Designing an antibody Fv against a cupin barrel protein

This site asks a binder to cover nonpolar surface while satisfying the polar groups around it. Prolines and small aliphatic side chains sit among serines, exposed backbone and charges of both signs, and burying a polar group without a partner costs energy. The target is a Cupin 2 conserved barrel domain-containing protein from Anaerolineales, possibly just one domain of it. Every structure and binding outcome here is computed by a prediction model, and none is measured.

Target: MTQTTLYPAWQEVIQYSDAGPNPQKIIETDNFRAVIVGLNAGQKIPSHPAPASTYHFFAGTGSIIVNGERFAVQAGTTVVVPDGATRSIEAETKLAFLGAQAAQINQ

Starting Fv: VH: QVQLQQSGAELMKPGASVKISCKATGYTFTDSYMAWVKQRPGHGLEWIGEIDPEDGETNYNEKFKGKATFTADTSSNTAYMQLSSLTSEDSAVYYCARGLEKHSFLDYWGQGTTLTVSS VL: DIQMTQTTSSLSASLGDRVTISCRASQDIWFFLNWYQQKPDGTVKLLIYYENKLHSGVPSRFSGSGSGTDYSLTISNLEQEDIATYFCQQAISDPATFGGGTKLEIK

The two are predicted to dock like this:
């Protein structure tokens, strides 16, 4: 990445798909990645391990499950997920969020 | 060792039903999902759906609703797939495969069961 | 449904070669990409899960890479036992869909 990039509104970036989650890449480098994700109601990000991550929710309601523990999410919610933890995200309503994470699990 | 042993090849007439079995050994049967996959020559692989043997909950690919029915018998560690109203389009090799979680990668596969539907 | 495309349906290479098999998704699948090997006798094994994680017992000459919509399986130092058809699969959304396969033959 060689230039500052401005995304004035998450709504201009986000994409929803009936075929499934449709993440929109904001940045991807060797050490860092970030996406804006739209989920239609009932869609989910499947359970998986990943690097330390921050999720910030723009709109909608749903859940994030971390190492089997369920946390409710809504607009304005921020969740910090430890490196290597298993996580999944489930949309109750149409859900919008930013996910930012390290590129690899550090162990 | 995780092993999935499927029942043998089947030759069936159109309009009939068939039940394919998949016996699991080497792990706790109720701790994992069992998925079913169809392979026709020239058509690649199609995910049919999956069953949670613990509570019998199923999740079907919409394309196969009404065609495939999954059951699981926890006393014999055996998953079953029934295919109904057979047509020539159902002629294929069918695999069972284990997924550690819902919507998971399929880490161990059965040997496949060949189904031939001919008049 | 998310479509998975393997444009190369068959591929021929020599023992010891490095081979790359490509897979493209119809939308971003955020590393939820698995690779399977099907031997000529019909035996199917998982090779790579979640883009680049090597399944237990799989030789280290197999590796996966990619992000977004574009993914690759690389086989280094090709061996006779690697004669097989290789399938990619997305696992972000139901129904989990497979690529059409790439048949690998040894010259």
């Amino acid at each position: 990445m060689t230039q500052t990039t401005l995304y004035p509104a998450w709504q201009e970036v986000i994409q929803y798909s009936d075929a499934g989650p449709n993440p929109q890449k904001i940045i991807e480098t060797d050490n860092f990645r970030a996406v804006i994700v739209g989920l239609n109601a009932g869609q989910k990000i499947p359970s998986h391990p990943a690097p330390a991550s921050t999720y910030h929710f723009f709109a909608g309601t749903g859940s994030i499950i971390v190492n089997g523990e369920r946390f409710a999410v809504q607009a304005g919610t921020t969740v910090v997920v430890p490196d290597g933890a298993t996580r999944s995200i489930e949309a109750e309503t149409k859900l919008a969020f930013l996910g930012a994470q390290a590129a690899q699990i550090n162990q | 060792q995780v092993q999935l042993q499927q029942s043998g090849a089947e030759l069936m007439k159109p309009g009939a039903s068939v039940k394919i079995s998949c016996k699991a050994t080497g792990y706790t049967f109720t701790d994992s999902y069992m998925a079913w996959v169809k392979q026709r020559p020239g058509h690649g692989l199609e995910w049919i759906g999956e069953i949670d043997p613990e509570d019998g909950e199923t999740n079907y690919n919409e394309k196969f609703k009404g065609k495939a029915t999954f059951t699981a018998d926890t006393s014999s560690n055996t998953a079953y797939m029934q295919l109904s109203s057979l047509t020539s389009e159902d002629s294929a090799v069918y695999y069972c495969a284990r997924g550690l979680e819902k919507h998971s990668f399929l880490d161990y596969w059965g040997q496949g069961t060949t189904l031939t539907v001919s008049s | 449904d998310i479509q998975m495309t393997q444009t190369t349906s068959s591929l021929s290479a020599s023992l010891g070669d490095r081979v790359t098999i490509s897979c493209r998704a119809s939308q971003d699948i955020w590393f939820f990409l698995n690779w399977y090997q099907q031997k000529p006798d019909g035996t199917v094994k998982l090779l790579i899960y979640y883009e680049n994680k090597l399944h237990s017992g799989v030789p280290s000459r197999f590796s996966g890479s990619g992000s977004g919509t574009d993914y690759s399986l690389t086989i280094s130092n090709l061996e006779q036992e690697d004669i097989a058809t290789y399938f990619c699969q997305q696992a972000i959304s139901d129904p989990a869909t497979f690529g059409g396969g790439t048949k690998l033959e040894i010259k």

Numbering runs sequentially along each chain rather than following an antibody scheme. Binder residues are labelled VH or VL. The starting design, which is the first lead, meets the target mainly through its VL loops, with VH CDR-H3 lying near target K44 and S47.

1. Judged against the current lead, VL W30D/I92V confers greatly diminished predicted binding. In the lead, VL W30 in CDR-L1 rests on target P23, V35 and I45, while VL I92 in CDR-L3 touches target P21. The variant has no reliable pose from which to read new contacts. A small, charged aspartate seems ill suited to that nonpolar patch, but valine also removes surface, so the two may share the blame. The lead stands.

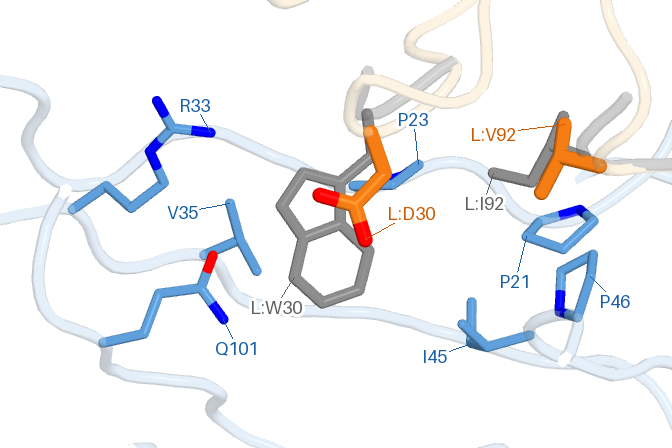
VL W30D/I92V laid onto the earlier pose near target P21, P23, V35 and I45, with old side chains gray, new ones orange and target residues blue. Here and below, any dashes link polar atoms that lie close in one sampled model; the description keeps to bonds found in a majority of the models.

2. Predicted binding after VL W30F/S93V: greatly reduced. Phenylalanine stays aromatic but offers less area than tryptophan to target P23, V35 and I45. In CDR-L3, valine lacks the hydroxyl of VL S93, a residue that hydrogen-bonds to the backbone of target A19. The model cannot place this variant with confidence, and either change could be responsible. Neither is kept.

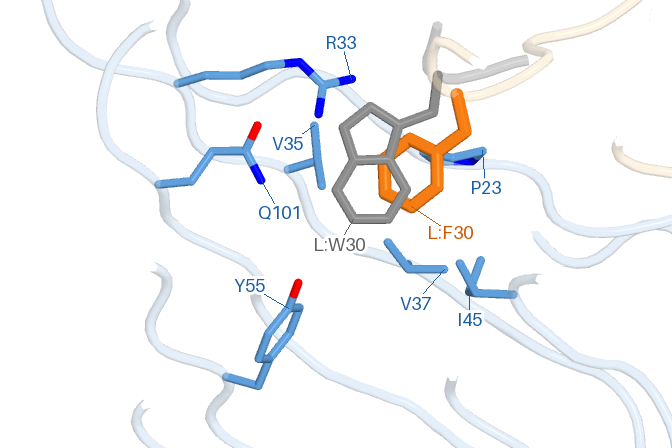
VL W30F with target P23, V35, V37 and I45.

3. For VL Q27L, the consequence is that predicted binding worsens sharply. In the lead, this CDR-L1 glutamine hydrogen-bonds to target S17 and the backbone of G20 and P21, and lies against N22. Leucine is similar in size but its side chain cannot form hydrogen bonds, and no dependable pose emerges. The amide probably anchors this target loop, and glutamine stays.

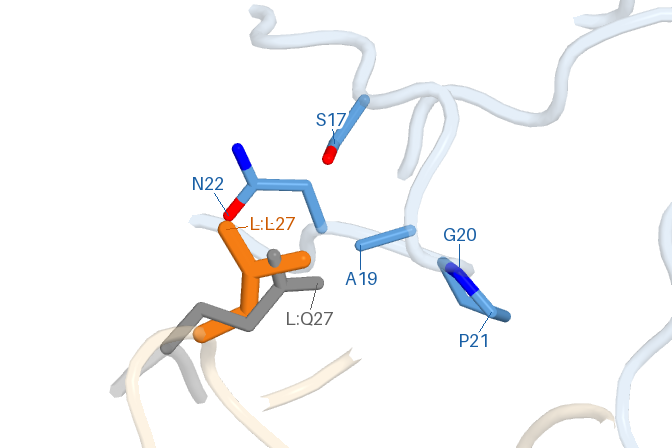
VL Q27L beside target S17, G20, P21 and N22.

4. Against the current lead, VL I92V confers diminished predicted binding. Valine is one carbon smaller than the isoleucine that touches target P21, and the variant's placement is uncertain, suggesting that this contact needs the extra reach. The loss is milder than in variant 1, which implies that VL W30D added harm of its own there. Isoleucine is retained.

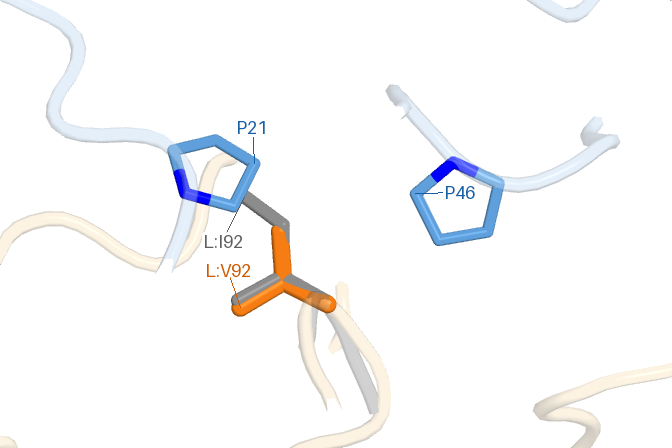
VL I92V laid onto the earlier pose, with target P21 and P46.

5. Predicted binding after VH E101R/K102E: greatly improved. In CDR-H3, VH E101 hydrogen-bonds to target S47, whereas the arginine only grazes it. VH K102 sits close to the equally positive target K44, and its glutamate replacement lies against target T86. VH H103 also gains contact with target P49, while VL Y50 loses a hydrogen bond to the target S47 backbone. Relief of charge repulsion is a plausible explanation, though this pair cannot assign the credit. The variant becomes the current lead.

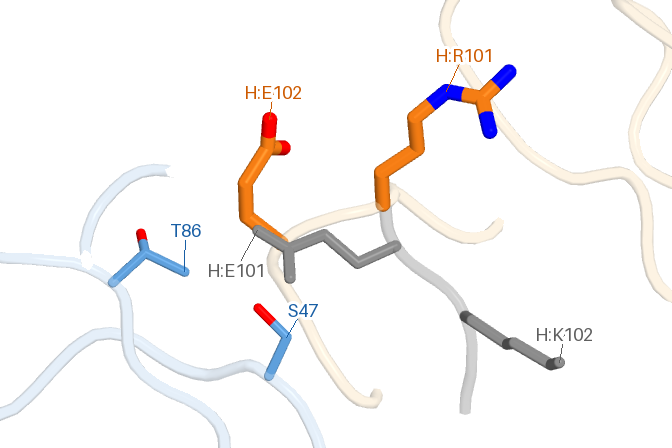
VH E101R/K102E with target S47 and T86, the old binder laid onto the new pose.

6. With VH E102K, predicted binding worsens greatly. The lead's glutamate rests on target T86, and restoring lysine leaves no credible pose. Because VH R101 is untouched, this variant isolates position 102. The likely problem is a positive charge returned to the neighbourhood of target K44, and the glutamate is kept.

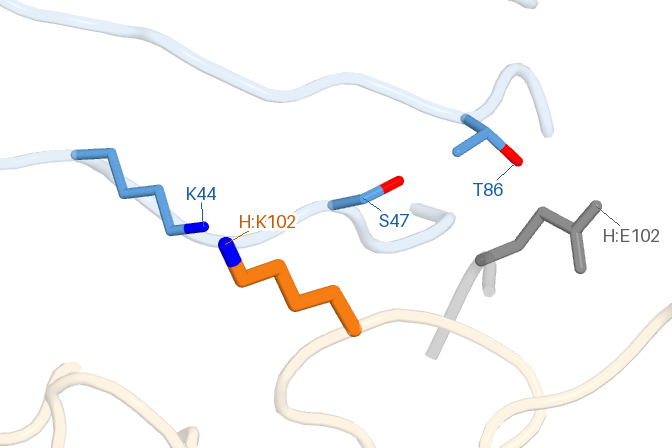
VH E102K laid onto the earlier pose, near target K44, S47 and T86.

7. Compared with the current lead, VH E102K/H103Y confers much weaker predicted binding. Besides the charge reversal, a larger ring replaces the CDR-H3 histidine that touches target P49, and the pose is again unresolved. Lysine alone is enough for a large loss, so we learn only that tyrosine does not rescue it. The lead is unchanged.

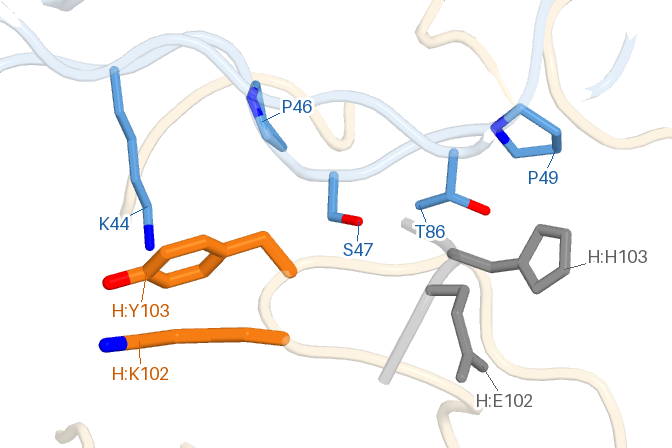
VH E102K/H103Y laid onto the earlier pose, with target K44, P46, P49 and T86.

8. Predicted binding after VL Y50F/E51D: reduced. In CDR-L2, VL Y50 covers target H48 and P49, but phenylalanine keeps only H48. Shortening VL E51 withdraws its negative charge from target E28 and leaves it without a steady contact. Elsewhere, VH E102 leaves target T86, and framework VL S67 loses a hydrogen bond to target K25. These losses may outweigh any relief of repulsion, and the pair is set aside.

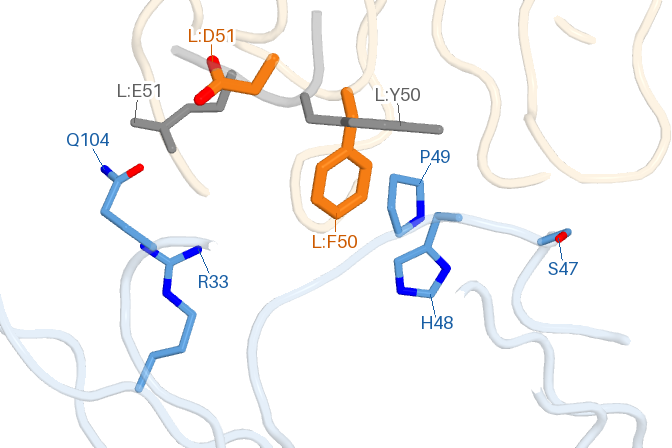
VL Y50F/E51D with target R33, H48 and P49.

9. Turning to VH G99A with VL A91S, predicted binding improves. VH position 99 in CDR-H3 has no steady target contact before or after, and VL position 91 in CDR-L3 only brushes target P46 in both forms. The contacts do not explain the gain. Alanine might restrict a flexible loop, or serine might help support one, but this is conjecture. Both substitutions enter the current lead.

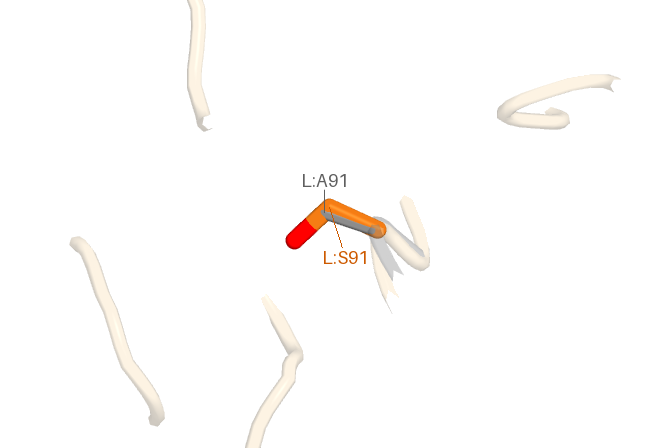
VL A91S, with no target residue close enough to be drawn.

10. Relative to the current lead, VH R101D with VL F31L confers greatly diminished predicted binding. In this lead, VH R101 lies on target S47 and hydrogen-bonds to its backbone; aspartate still touches and hydrogen-bonds to S47. In CDR-L1, VL F31 rests on target H48, whereas leucine meets R33 instead. VL W30 gains target V37 and F97, but VL I92 loses target P23, and VL E51 loses both a salt bridge to target R33 and its unfavorable proximity to E28. The interface appears to shift, with new packing failing to compensate. Neither substitution can be singled out, and both are dropped.

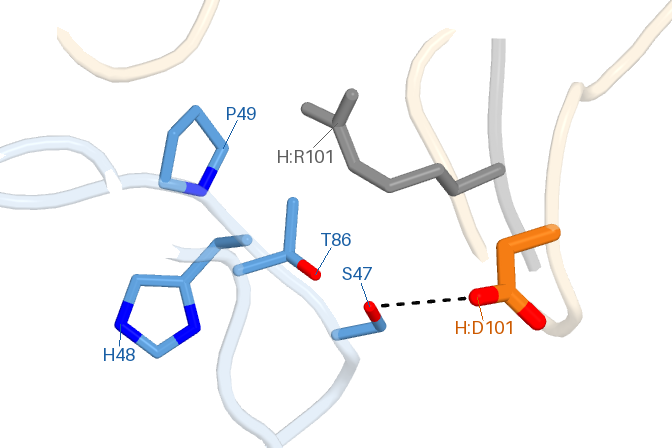
VH R101D beside target S47, H48, P49 and T86.

11. Predicted binding after VL D28I/S93Y: much reduced. VL D28 in CDR-L1 lies against target P23, and VL S93 hydrogen-bonds to the target A19 backbone. Isoleucine removes a charge and tyrosine moves the hydroxyl much farther out, with no trustworthy pose resulting. Both replacements of VL S93 accompany large losses, hinting that a small polar residue fits here, but neither is tested alone. The lead holds.

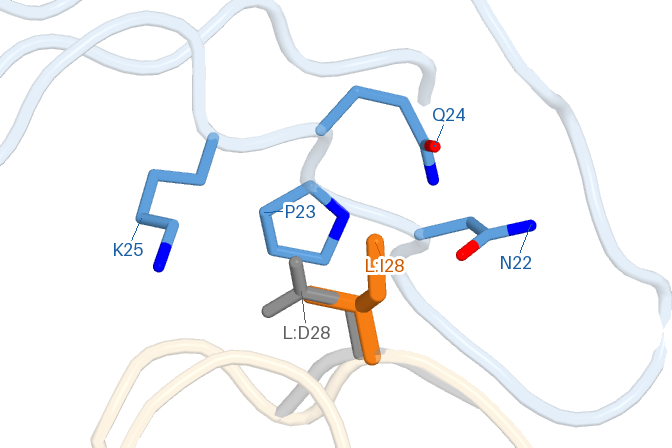
VL D28I laid onto the earlier pose, near target N22, P23, Q24 and K25.

12. In the case of VH R101L, predicted binding improves. Leucine keeps arginine's contact with target S47 and gives up the hydrogen bond to its backbone. That bond is evidently dispensable in the model. Leucine may cover the same spot without the cost of stripping water from a charged group. This variant is now the current lead.

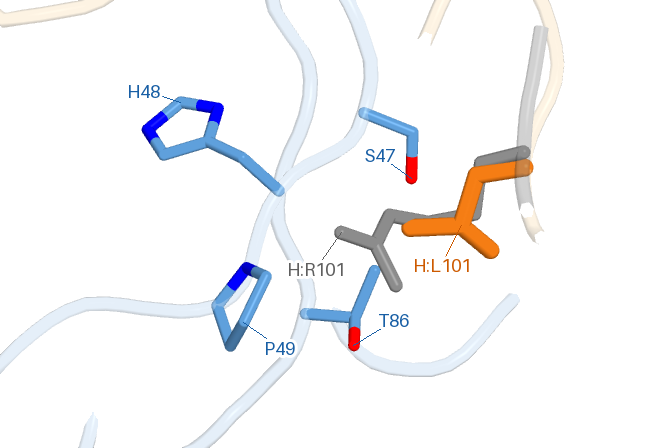
VH R101L with target S47, H48, P49 and T86.

13. Set against the current lead, VL F31K confers far weaker predicted binding. The ring that rests on target H48 becomes a flexible, positive chain, and the model finds no convincing pose. Lost aromatic packing would fit both this result and the leucine in variant 10, and nearby target R33 may also repel lysine. Phenylalanine stays.

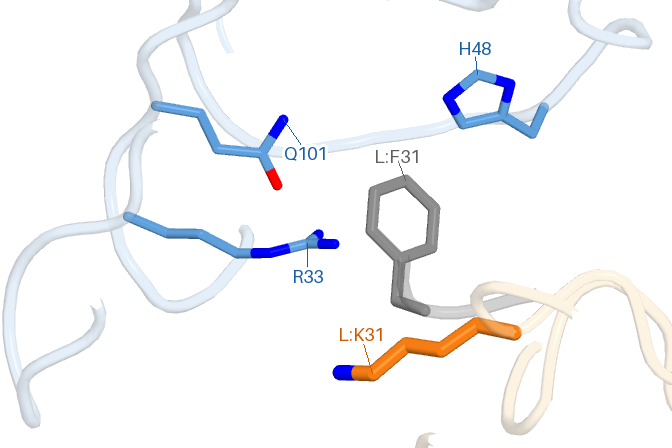
VL F31K near target R33, H48 and Q101.

14. Predicted binding after VL N52Q/I92S: sharply reduced. VL position 52 in CDR-L2 has no steady target contact either way. VL I92 sits against target P21 and P23, whereas serine only skims P21, K44 and P46. Framework VL I2 also loses target A19, and VL E51 loses its R33 salt bridge and its proximity to E28 on the target. Given variant 4, reduced nonpolar bulk at position 92 is the likelier cause, though it is not isolated here. Neither change is carried forward.

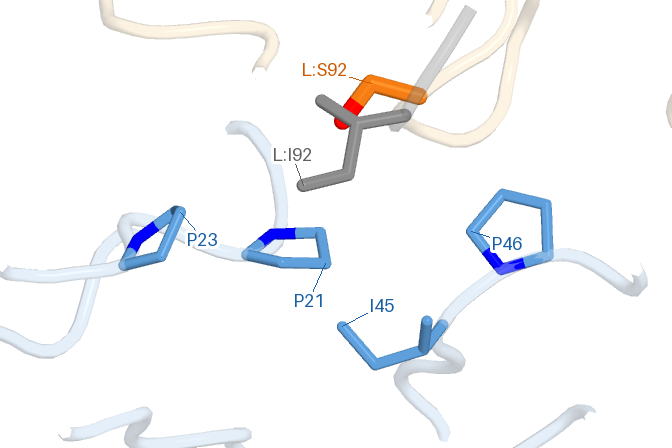
VL I92S with target P21, P23, I45 and P46.

15. With VL L54Y, predicted binding holds at about the same level. Neither leucine nor tyrosine at this CDR-L2 position makes steady contact with the target, which probably explains the tolerance. VL Y50 loses contact with target P49 at no evident cost. With nothing gained, the lead remains.

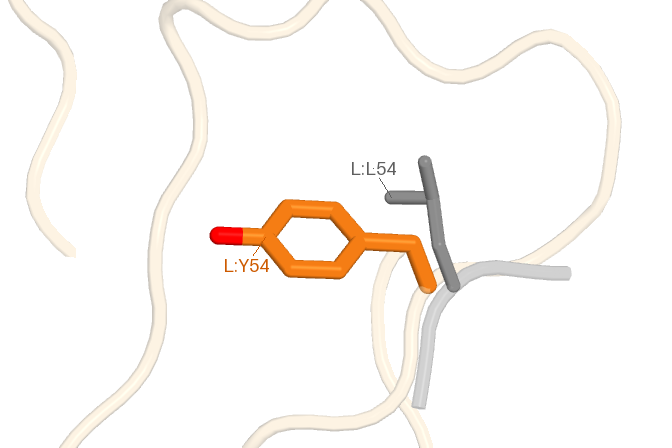
VL L54Y, with no target residue near enough to be drawn.

16. Judged against the current lead, VL Y50V/L54A confers greatly diminished predicted binding. Valine removes the ring covering target H48 and P49, and no reliable pose is found. Since VL L54 makes no steady target contact, the missing ring is the stronger suspect, although alanine could disturb the loop's own packing. Both are rejected.

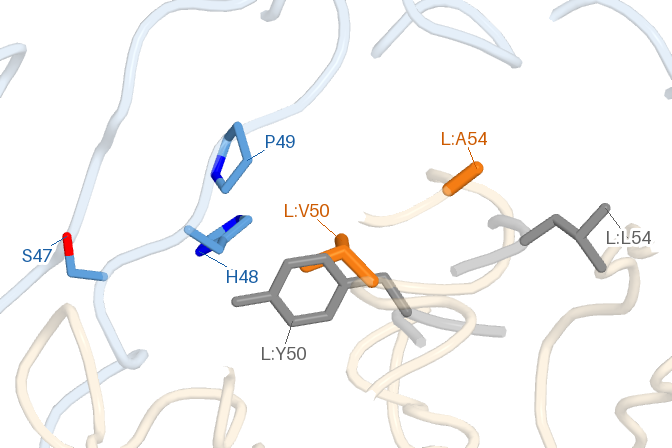
VL Y50V/L54A with target S47, H48 and P49.

17. Predicted binding after VL Q27V: greatly reduced. Valine cannot replace the lead's hydrogen bonds to target S17 and the P21 backbone, and the variant's pose is uncertain. Two nonpolar side chains of different sizes now give the same result, pointing to a need for polar chemistry here. Glutamine is retained.

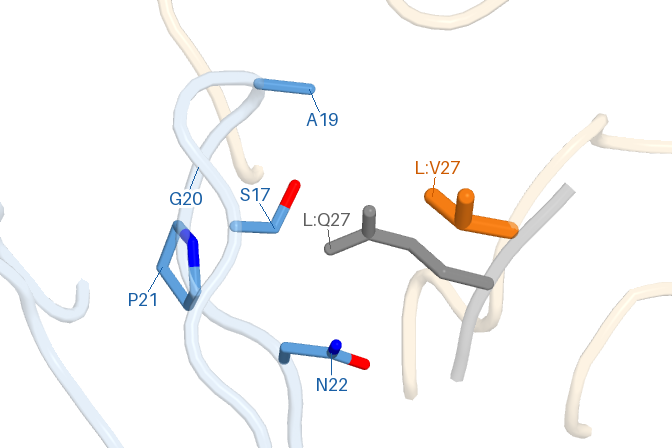
VL Q27V beside target S17, G20, P21 and N22.

The best design overall is variant 12, which differs from the start by VH G99A/E101L/K102E and VL A91S. Its predicted binding is far better than the starting design's, and its interface is modelled with confidence. In that model, VH E102 forms a salt bridge with target K44, and VH H103 rests on target P46.

Final Fv: VH: QVQLQQSGAELMKPGASVKISCKATGYTFTDSYMAWVKQRPGHGLEWIGEIDPEDGETNYNEKFKGKATFTADTSSNTAYMQLSSLTSEDSAVYYCARALLEHSFLDYWGQGTTLTVSS VL: DIQMTQTTSSLSASLGDRVTISCRASQDIWFFLNWYQQKPDGTVKLLIYYENKLHSGVPSRFSGSGSGTDYSLTISNLEQEDIATYFCQQSISDPATFGGGTKLEIK

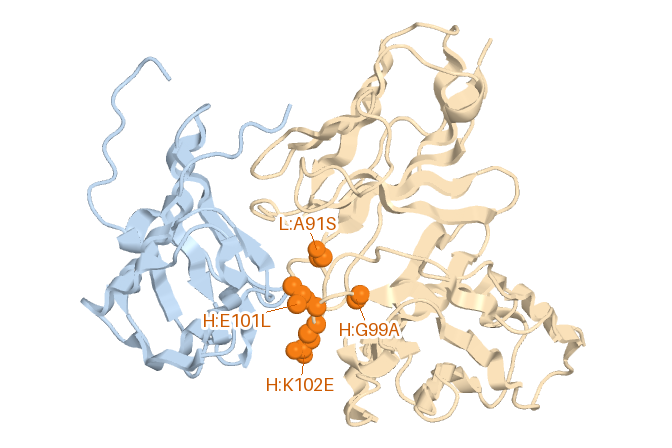
The whole final complex, with the target pale blue, the binder pale orange and side chains that differ from the start as orange spheres.

For this target, the predictions favor an aromatic core: VL W30 over target P23, V35 and I45, with VL F31, F32 and Y50 gathered around target H48. Of these, only F31 is tested alone, and F32 is never varied. They also favor a full-sized aliphatic side chain at VL 92, against target P21 and P23.

Around that core, the predictions favor glutamine at VL 27 for target S17 and the neighbouring backbone and, less certainly, serine at VL 93 for the target A19 backbone. In CDR-H3 they favor an acid at VH 102 opposite target K44, and leucine over arginine at VH 101 against target S47. VH A99 and VL S91 help as a pair for reasons that remain unclear. The changes they disfavor are a positive charge at VH 102 or VL 31, a nonpolar residue at VL 27, and smaller side chains where the binder covers the target's prolines and nonpolar patch.